Engineer: The target is a BON domain-containing protein from Bryocella elongata.

Target sequence: MVKPSAAQLAVAELEVYAVLHRVSADLGEQIAVHSAVDGEIEVEGVIDSDARRMQIRDAIAGIPYAKAEIESISEATAHRDVNLPRSTLATLVESNPPLLAERIKHSFPDANQRSKFVNASMFLCQDDSAHAWALNKLADRYTPQNLALLSADENFKLHGILADHIAALRGDVGHLQRQLGPLPDYDLETSTASAVTGDLLSASGASL

Starting minibinder: MDDEFEEIEAEFYEIAAELFDKFEDSIDEMEEELENSPDPKGPSLDEIREYAKKIAKALRILIEALIKFLRFLQ

Predicted structure:
Amino acid sequence: MVKPSAAQLAVAELEVYAVLHRVSADLGEQIAVHSAVDGEIEVEGVIDSDARRMQIRDAIAGIPYAKAEIESISEATAHRDVNLPRSTLATLVESNPPLLAERIKHSFPDANQRSKFVNASMFLCQDDSAHAWALNKLADRYTPQNLALLSADENFKLHGILADHIAALRGDVGHLQRQLGPLPDYDLETSTASAVTGDLLSASGASL
Amino acid sequence: MDDEFEEIEAEFYEIAAELFDKFEDSIDEMEEELENSPDPKGPSLDEIREYAKKIAKALRILIEALIKFLRFLQ
């Protein structure tokens, strides 16, 4: 196989990110994009829905120099003695929002209003974190050297992806603010909260 | 129990108010970088990365505060 040029790889990798973004598969732990040493782009993931796996495989199939390695959880556990990305599998098991929501429902049935509030806030924080993660990922991949390899059309496409993630961050923060703000905003504005918050931020360094 | 809830709730909202100011500032800066990037090679991703990292750190603190609140509820 003829090795792709750096420009051909940059174009193909951006097309992978654009396709993943279009189907909301660029939001973190479920899908990883790697530039392989052999000059191909590897899209790896563990996804349990058959329809979702096919959607992502089909979206990647038309992109030159890209391959999709999307497995079910059953397939991934069968390969645990082989070179399967453990972070992807661990992420699926440990960071699943439905598991947290089920635990809250199980543990606190009589605090329904408070549980709904915490659950909704947690889901918004997680969605916001996923978009921040996506921005960090794109910034890691598109160094000034890689940006220089892109055409004007490709740069506009990247700009659109960045703008979409930033707009999603704005939307999630706005939803969080509306959810958290009506009662405590009046109290917090009068309390000189930045000094107290600074101390609390220092004390809250513990792992989640 | 009710007194402990009120203190944790107040602590949470104080943390949240400070973090929302930081979120809005960081998002404003990223939006401005996209709007004011006349270079055909695109915006400065180093600046977008810096602000996205600030948002991620702030979200982690907010999540920790929510988890503290959740642990109190058990």
């Amino acid at each position: 196989m003829v090795k792709p040029s750096a420009a051909q790889l940059a174009v193909a990798e951006l097309e992978v990110y654009a396709v993943l973004h279009r189907v909301s598969a660029d939001l973190g732990e479920q899908i990883a994009v790697h530039s392989a040493v052999d000059g191909e782009i590897e899209v790896e993931g563990v996804i349990d829905s058959d329809a979702r796996r096919m959607q992502i495989r089909d979206a990647i199939a038309g992109i030159p120099y890209a391959k999709a390695e999307i497995e079910s959880i059953s397939e991934a556990t069968a390969h645990r003695d082989v070179n399967l990305p453990r972070s992807t599998l661990a992420t699926l098991v440990e960071s699943n929002p439905p598991l947290l929501a089920e635990r809250i429902k199980h543990s606190f049935p009589d605090a329904n209003q408070r549980s709904k509030f915490v659950n909704a806030s947690m889901f918004l924080c997680q969605d916001d974190s996923a978009h921040a993660w996506a921005l960090n990922k794109l910034a890691d991949r598109y160094t000034p050297q890689n940006l220089a390899l892109l055409s004007a059309d490709e740069n506009f496409k990247l700009h659109g992806i960045l703008a979409d993630h930033i707009a999603a961050l704005r939307g999630d923060v706005g939803h969080l603010q509306r959810q958290l703000g009506p009662l405590p905003d009046y109290d917090l504005e009068t309390s000189t909260a930045s000094a107290v918050t600074g101390d609390l931020l220092s004390a809250s360094g513990a792992s989640l | 129990m009710d007194d402990e809830f009120e203190e944790i709730e107040a602590e949470f909202y104080e943390i949240a108010a400070e973090l929302f100011d930081k979120f809005e500032d960081s998002i404003d800066e990223m939006e401005e970088e996209l709007e004011n990037s006349p270079d055909p090679k695109g915006p400065s991703l180093d600046e977008i990365r810096e602000y996205a990292k600030k948002i991620a750190k702030a979200l982690r603190i907010l999540i920790e505060a929510l988890i503290k609140f959740l642990r109190f509820l058990q």

Analyst: Every structure and binding outcome here is a computational prediction, and none comes from an assay.

Engineer: In the first round, is complex formation favoured by changing the binder's leucine 45 to methionine, lysine 53 to aspartate and alanine 56 to isoleucine?

Analyst: Favoured, in the prediction, so this becomes the baseline. All three sit in the binder's second helix, and the pose adjusts. Met45 keeps the leucine's contacts and adds target Leu138. Asp53 hydrogen-bonds to target Asn136, which the lysine only grazed, and the larger Ile56 rests against target Ala132 and Trp133. Fuller hydrophobic packing and the new bond plausibly help, though their shares can't be separated.

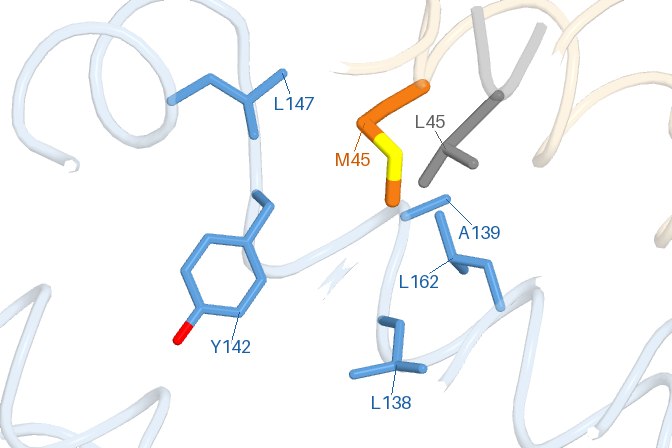
Leucine 45 to methionine near target Leu138, Ala139, Tyr142 and Leu162, with the old side chain gray, the new one orange and target residues blue. Throughout, dashed lines are the polar contacts of just the one model drawn; some don't hold up in repeat predictions, and the text doesn't count them.

Engineer: Do phenylalanine 23 to leucine, aspartate 39 to glutamine and arginine 49 to lysine weaken or strengthen binding?

Analyst: Neither; predicted binding is steady, and the baseline stays. Leu23 still meets target Val173, while Gln39, in the loop, just brushes target Asn155. Lys49 gives up arginine's hydrogen bond to the backbone of target Ala139, but its positive charge preserves the salt bridge with target Asp140.

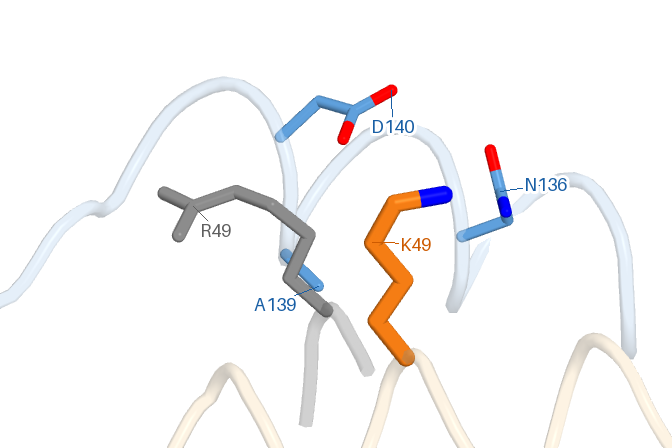
Arginine 49 to lysine, with target Asn136, Ala139 and Asp140.

Engineer: Are glutamate 64 to tyrosine and phenylalanine 72 to alanine gain-of-affinity replacements?

Analyst: No, computed affinity is about unchanged, so neither is kept. Neither original residue has a lasting target contact. Tyr64 reaches target Leu200 and Ala72 skims target Pro98, to no evident benefit.

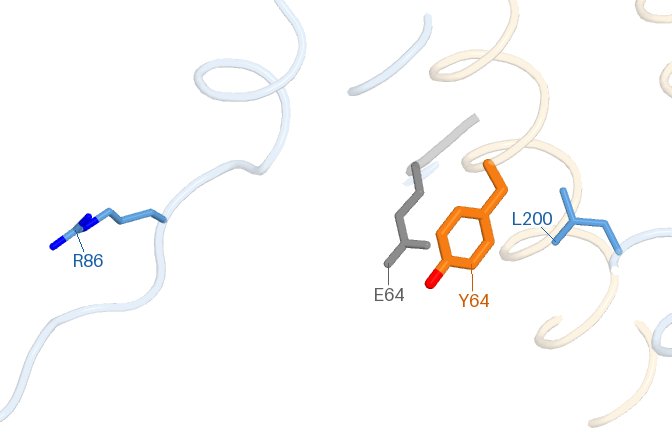
Glutamate 64 to tyrosine, with target Arg86 and Leu200.

Engineer: With arginine 49 to phenylalanine, arginine 60 to leucine and leucine 66 to asparagine, does the variant bind less or more avidly than the baseline?

Analyst: Far less avidly, by prediction, and it is discarded. Phe49 lies against target Asp140 without a charge to pair with it. Leu60 loses a faint touch on target Trp133, and Asn66 keeps target Met122 but leaves Ser121. The binder shifts, breaking its Asp53 bond to target Asn136. Putting polar asparagine in the helix's hydrophobic face may be costly, but this round doesn't isolate it.

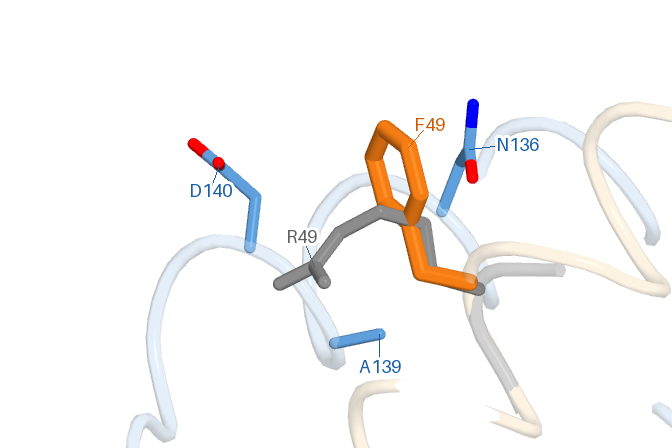
Arginine 49 to phenylalanine, with target Asn136, Ala139 and Asp140.

Engineer: Which way does affinity move with arginine 49 to lysine, glutamate 64 to asparagine and arginine 71 to lysine?

Analyst: Neither way; it is expected to stay level, and the baseline stands. Lys49 again pairs with target Asp140, and binder positions 64 and 71 have no stable target contact before or after.

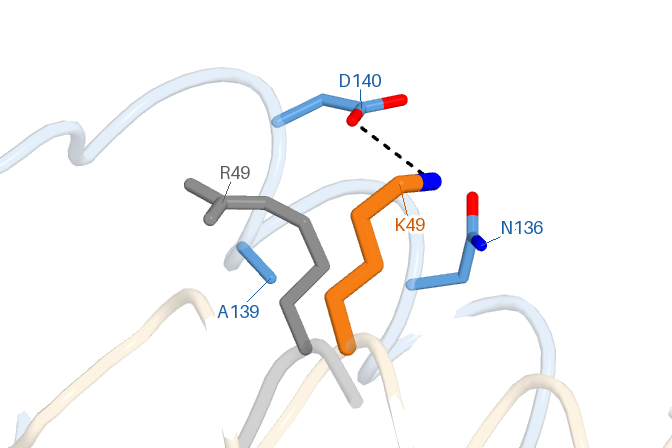
Arginine 49 to lysine beside target Asn136, Ala139 and Asp140.

Engineer: What happens to affinity with glutamate 6 to tyrosine and phenylalanine 20 to lysine?

Analyst: Modelled affinity falls, so both are dropped. In the first helix, Phe20 spreads across target Val173, Leu176, Gln177 and Leu180, whereas Lys20 retains only Gln177. Tyr6 gains a hydrogen bond to target Arg114, but that probably can't repay taking a broad ring off a hydrophobic patch.

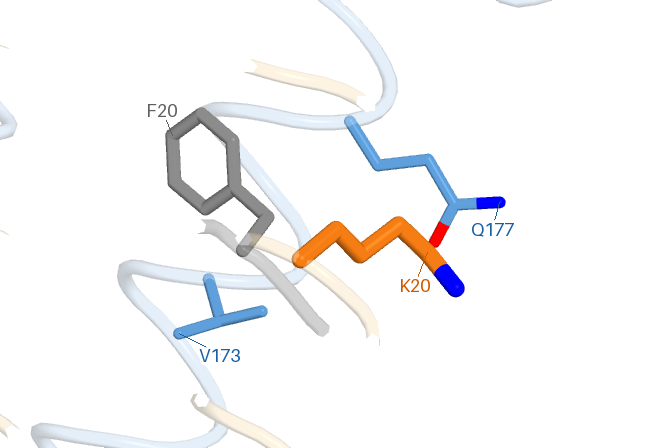
Phenylalanine 20 to lysine near target Val173 and Gln177, with the old binder laid onto the new pose.

Engineer: Is complex formation favoured or disfavoured by glutamate 6 to glutamine and arginine 49 to glutamine?

Analyst: Neither; formation is predicted to be unaffected, and the baseline remains. Gln6 stays clear of the target. Gln49 still touches target Ala139 but loses both the backbone bond and the Asp140 salt bridge. That bridge therefore looks dispensable, and its loss alone is unlikely to explain the fourth round.

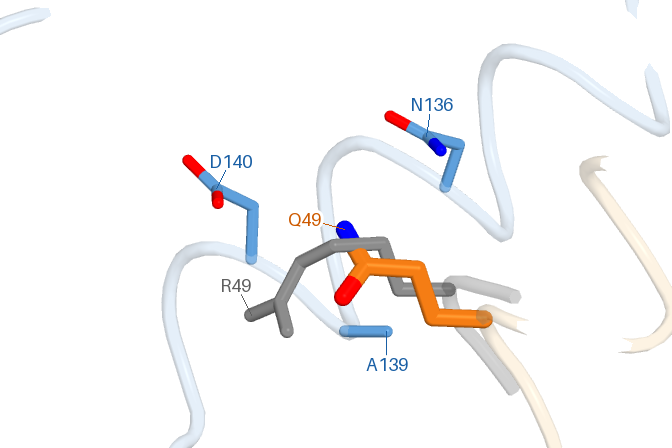
Arginine 49 to glutamine, with target Asn136, Ala139 and Asp140.

Engineer: Do phenylalanine 23 to leucine and aspartate 39 to glutamate weaken or strengthen binding?

Analyst: Neither, according to the model, so nothing carries forward. Glu39 makes no firm contact, like the aspartate before it. Leu23 covers target Val173 as the ring does, suggesting this spot needn't be aromatic.

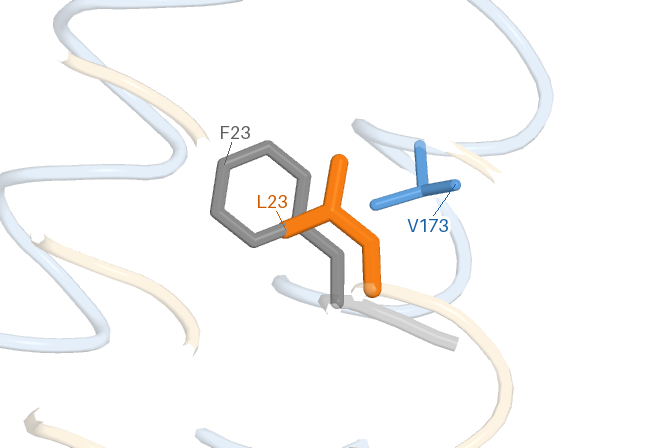
Phenylalanine 23 to leucine, with target Val173.

Engineer: Do tyrosine 51 to lysine and isoleucine 55 to phenylalanine bring a gain in affinity?

Analyst: No, predicted affinity holds, as does the baseline. Position 51 stays out of the interface. Ile55 meets target Ala132, and the bulkier Phe55 extends to target Asp128, Leu169 and Val173 as well. The contacts don't explain why that wider reach earns nothing.

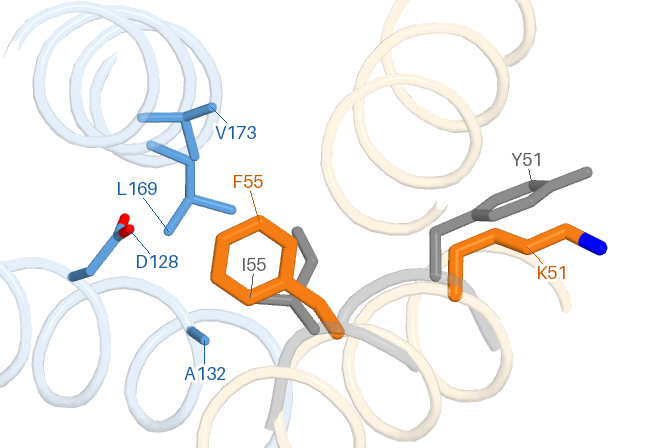
Isoleucine 55 to phenylalanine and tyrosine 51 to lysine, with target Asp128, Ala132, Leu169 and Val173.

Engineer: Does a variant with proline 40 to glutamate and alanine 52 to lysine bind less or more avidly?

Analyst: Less avidly, in the prediction, and it is set aside. Glu40 loses proline's light touch on target Asn155. Ala52 sits close to target Ala132, Leu135 and Asn136; the long Lys52 presses in and hydrogen-bonds to Asn136, while binder Asp53 loses its own bond there. Crowding may be responsible, though the loop replacement could contribute.

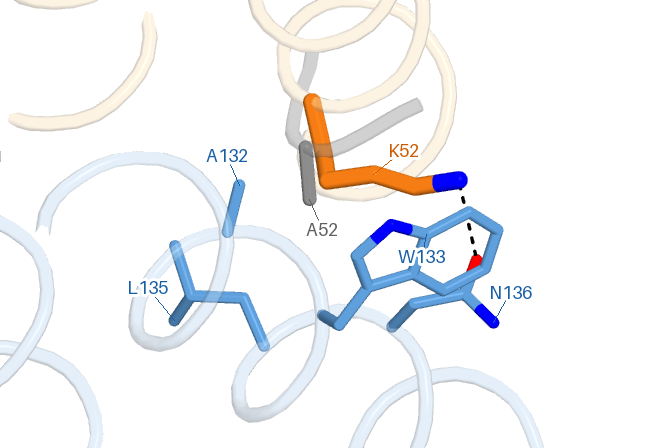
Alanine 52 to lysine, with target Ala132, Trp133, Leu135 and Asn136.

Engineer: In which direction do glutamate 9 to tryptophan, leucine 34 to valine and isoleucine 56 to valine shift affinity?

Analyst: Downward; predicted affinity drops, and the baseline is retained. Trp9 finds target Phe117, but both valines are shorter than what they replace. Val34 loses target Ala163 and the backbone hydrogen bond to target His159, and Val56 no longer reaches target Trp133. Thinner packing seems to outweigh the new aromatic contact.

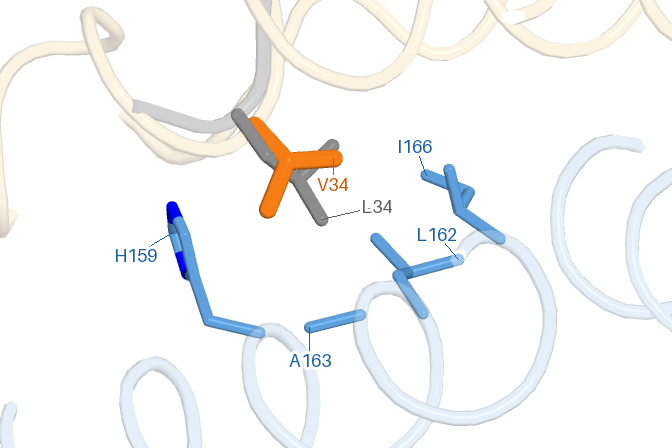
Leucine 34 to valine near target His159, Leu162, Ala163 and Ile166, with the old binder laid onto the new pose.

Engineer: What happens with methionine 1 to isoleucine, phenylalanine 5 to tyrosine and methionine 30 to alanine?

Analyst: Computed affinity falls, so none is adopted. Positions 1 and 5 make no lasting target contact either way. Met30 spans target Leu135 and Ile166, while Ala30 touches only Ile166. The lost hydrophobic bulk may leave a hollow.

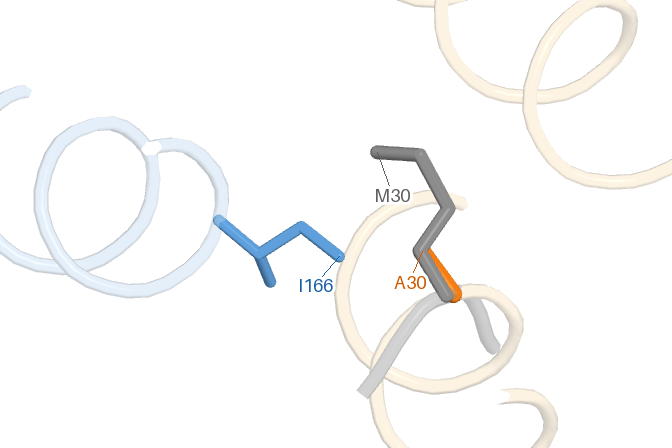
Methionine 30 to alanine near target Ile166, with the old binder laid onto the new pose.

Engineer: Is complex formation favoured or disfavoured by glutamate 24 to asparagine and proline 40 to leucine?

Analyst: Favoured, the model predicts, and this is the new baseline. Asn24 trades a salt bridge with target Arg170 for hydrogen bonds to Arg170 and Gln177. Leu40 settles against target Leu158, His159 and Leu162, and its backbone bonds to target Asn155, as does binder Asp39. Binder Met45 loses target Tyr142, but the loop now appears anchored on a hydrophobic patch. Either replacement could be contributing.

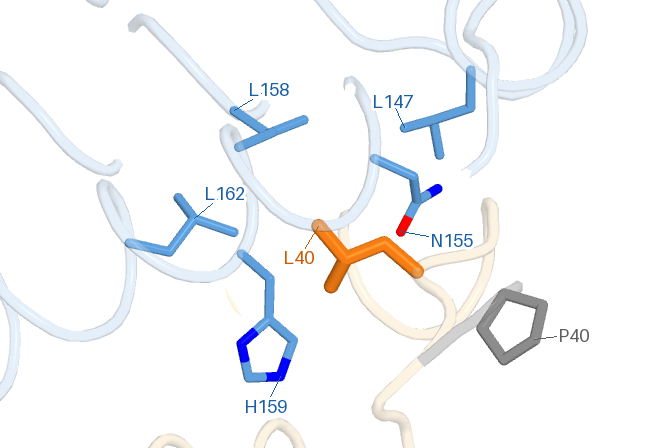
Proline 40 to leucine near target Asn155, Leu158, His159 and Leu162, with the old binder laid onto the new pose.

Engineer: Do asparagine 24 to glutamate and alanine 52 to glycine weaken or strengthen binding?

Analyst: They weaken predicted binding and aren't kept. Glu24 restores the salt bridge with target Arg170 but loses the bond to Gln177. Gly52 has only a glancing contact with target Asn136, where alanine sits snugly, and the loop's bonds to target Asn155 disappear. Glycine also tends to destabilise helices, so the reversal at 24 can't be blamed alone.

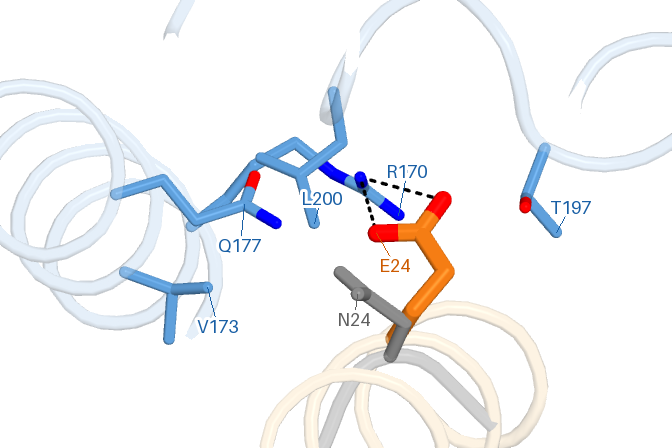
Asparagine 24 to glutamate, with target Arg170, Val173 and Gln177.

Engineer: Are phenylalanine 23 to tyrosine, aspartate 53 to valine and isoleucine 55 to leucine gain-of-affinity replacements?

Analyst: No, they reduce modelled affinity, and the baseline stays. Tyr23 keeps target Val173, but Val53's side chain cannot hydrogen-bond to target Asn136, and Leu55 only skims target Ala132 and Leu169. Binder Phe12 also slips off target Leu180. The missing bond and looser fit are plausible causes.

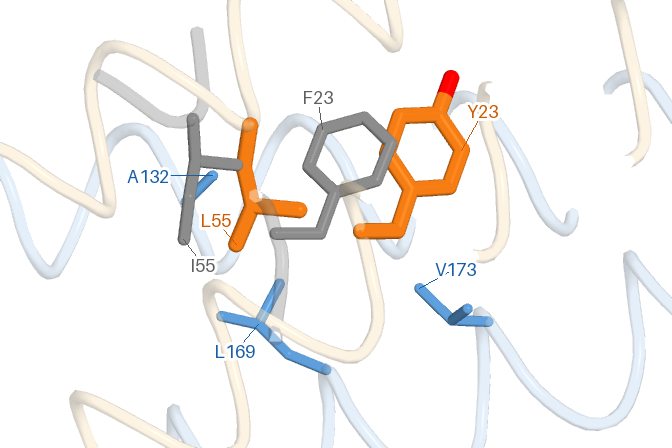
Isoleucine 55 to leucine and phenylalanine 23 to tyrosine, with target Ala132, Leu169 and Val173.

Engineer: With methionine 30 to leucine, glutamate 33 to valine and leucine 73 to methionine, is binding less or more avid?

Analyst: About equally avid, by prediction, so the baseline holds. Position 33 stays off the target, and position 73 swaps a faint touch on target Arg114 for one on Ser107. Leu30 loses target Leu135 just as alanine did, which suggests that bulk at 30 matters more than that particular contact.

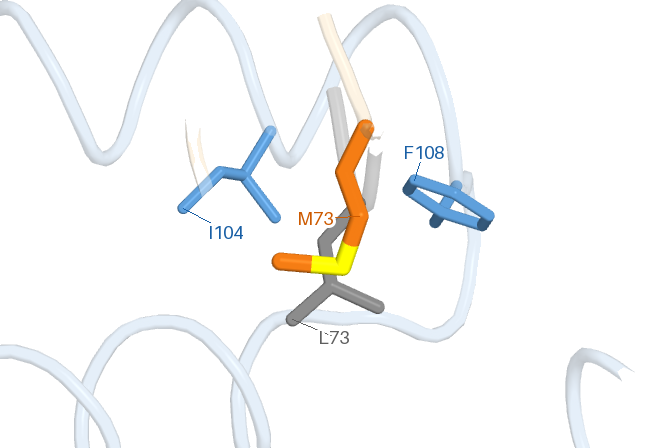
Leucine 73 to methionine near target Ile104 and Phe108, with the old binder laid onto the new pose.

Engineer: Which way do arginine 49 to lysine and isoleucine 55 to phenylalanine shift affinity?

Analyst: Neither way; expected affinity is about unchanged, and neither is adopted. Lys49 keeps the bridge to target Asp140, and Phe55 again spreads toward target Leu169 and Val173. Binder Asn24 loses its bond to target Gln177, and the loop's bonds to target Asn155 rearrange, so those individual bonds may not be decisive.

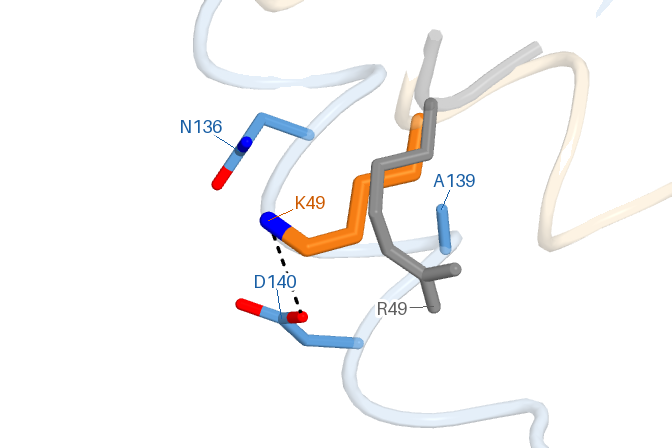
Arginine 49 to lysine, shown with target Asn136, Ala139 and Asp140.

Engineer: Which design is best overall?

Analyst: The baseline from round thirteen, carrying Asn24, Leu40, Met45, Asp53 and Ile56. Its interface is confidently modelled, and it is predicted to bind far better than the start.

Final sequence: MDDEFEEIEAEFYEIAAELFDKFNDSIDEMEEELENSPDLKGPSMDEIREYADKIIKALRILIEALIKFLRFLQ

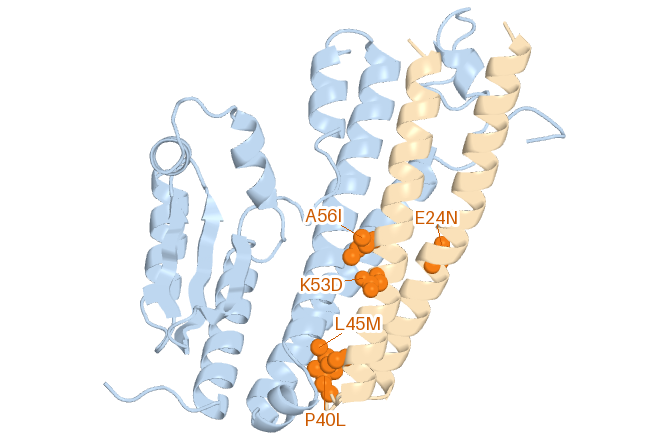
The whole final complex, with the target pale blue, the binder pale orange and side chains that differ from the start as orange spheres.

Engineer: What does this target want from a binder?

Analyst: The predictions favour sizeable hydrophobic side chains along both binder helices and the loop, though every replacement was assessed alongside others. That means Phe20 over target Val173 to Leu180, methionine or leucine at 30 against target Ile166, Leu34 and Leu40 around target His159 and Leu162, Met45 by target Ala139, Ile56 at target Trp133, and Leu66 at target Met122.

Among polar partners, they favour binder Asp53 for target Asn136 and Asn24 for target Arg170, with the untested Asp28 and Glu31 also pairing with that arginine. Binder position 52 suits alanine, 23 accepts leucine, 55 accepts phenylalanine, and 49 tolerates lysine or glutamine.

They argue against shrinking the hydrophobic anchors, making them polar, or putting lysine or glycine at 52. Extra contacts from binder positions 6, 9 and 64 come with no predicted net gain.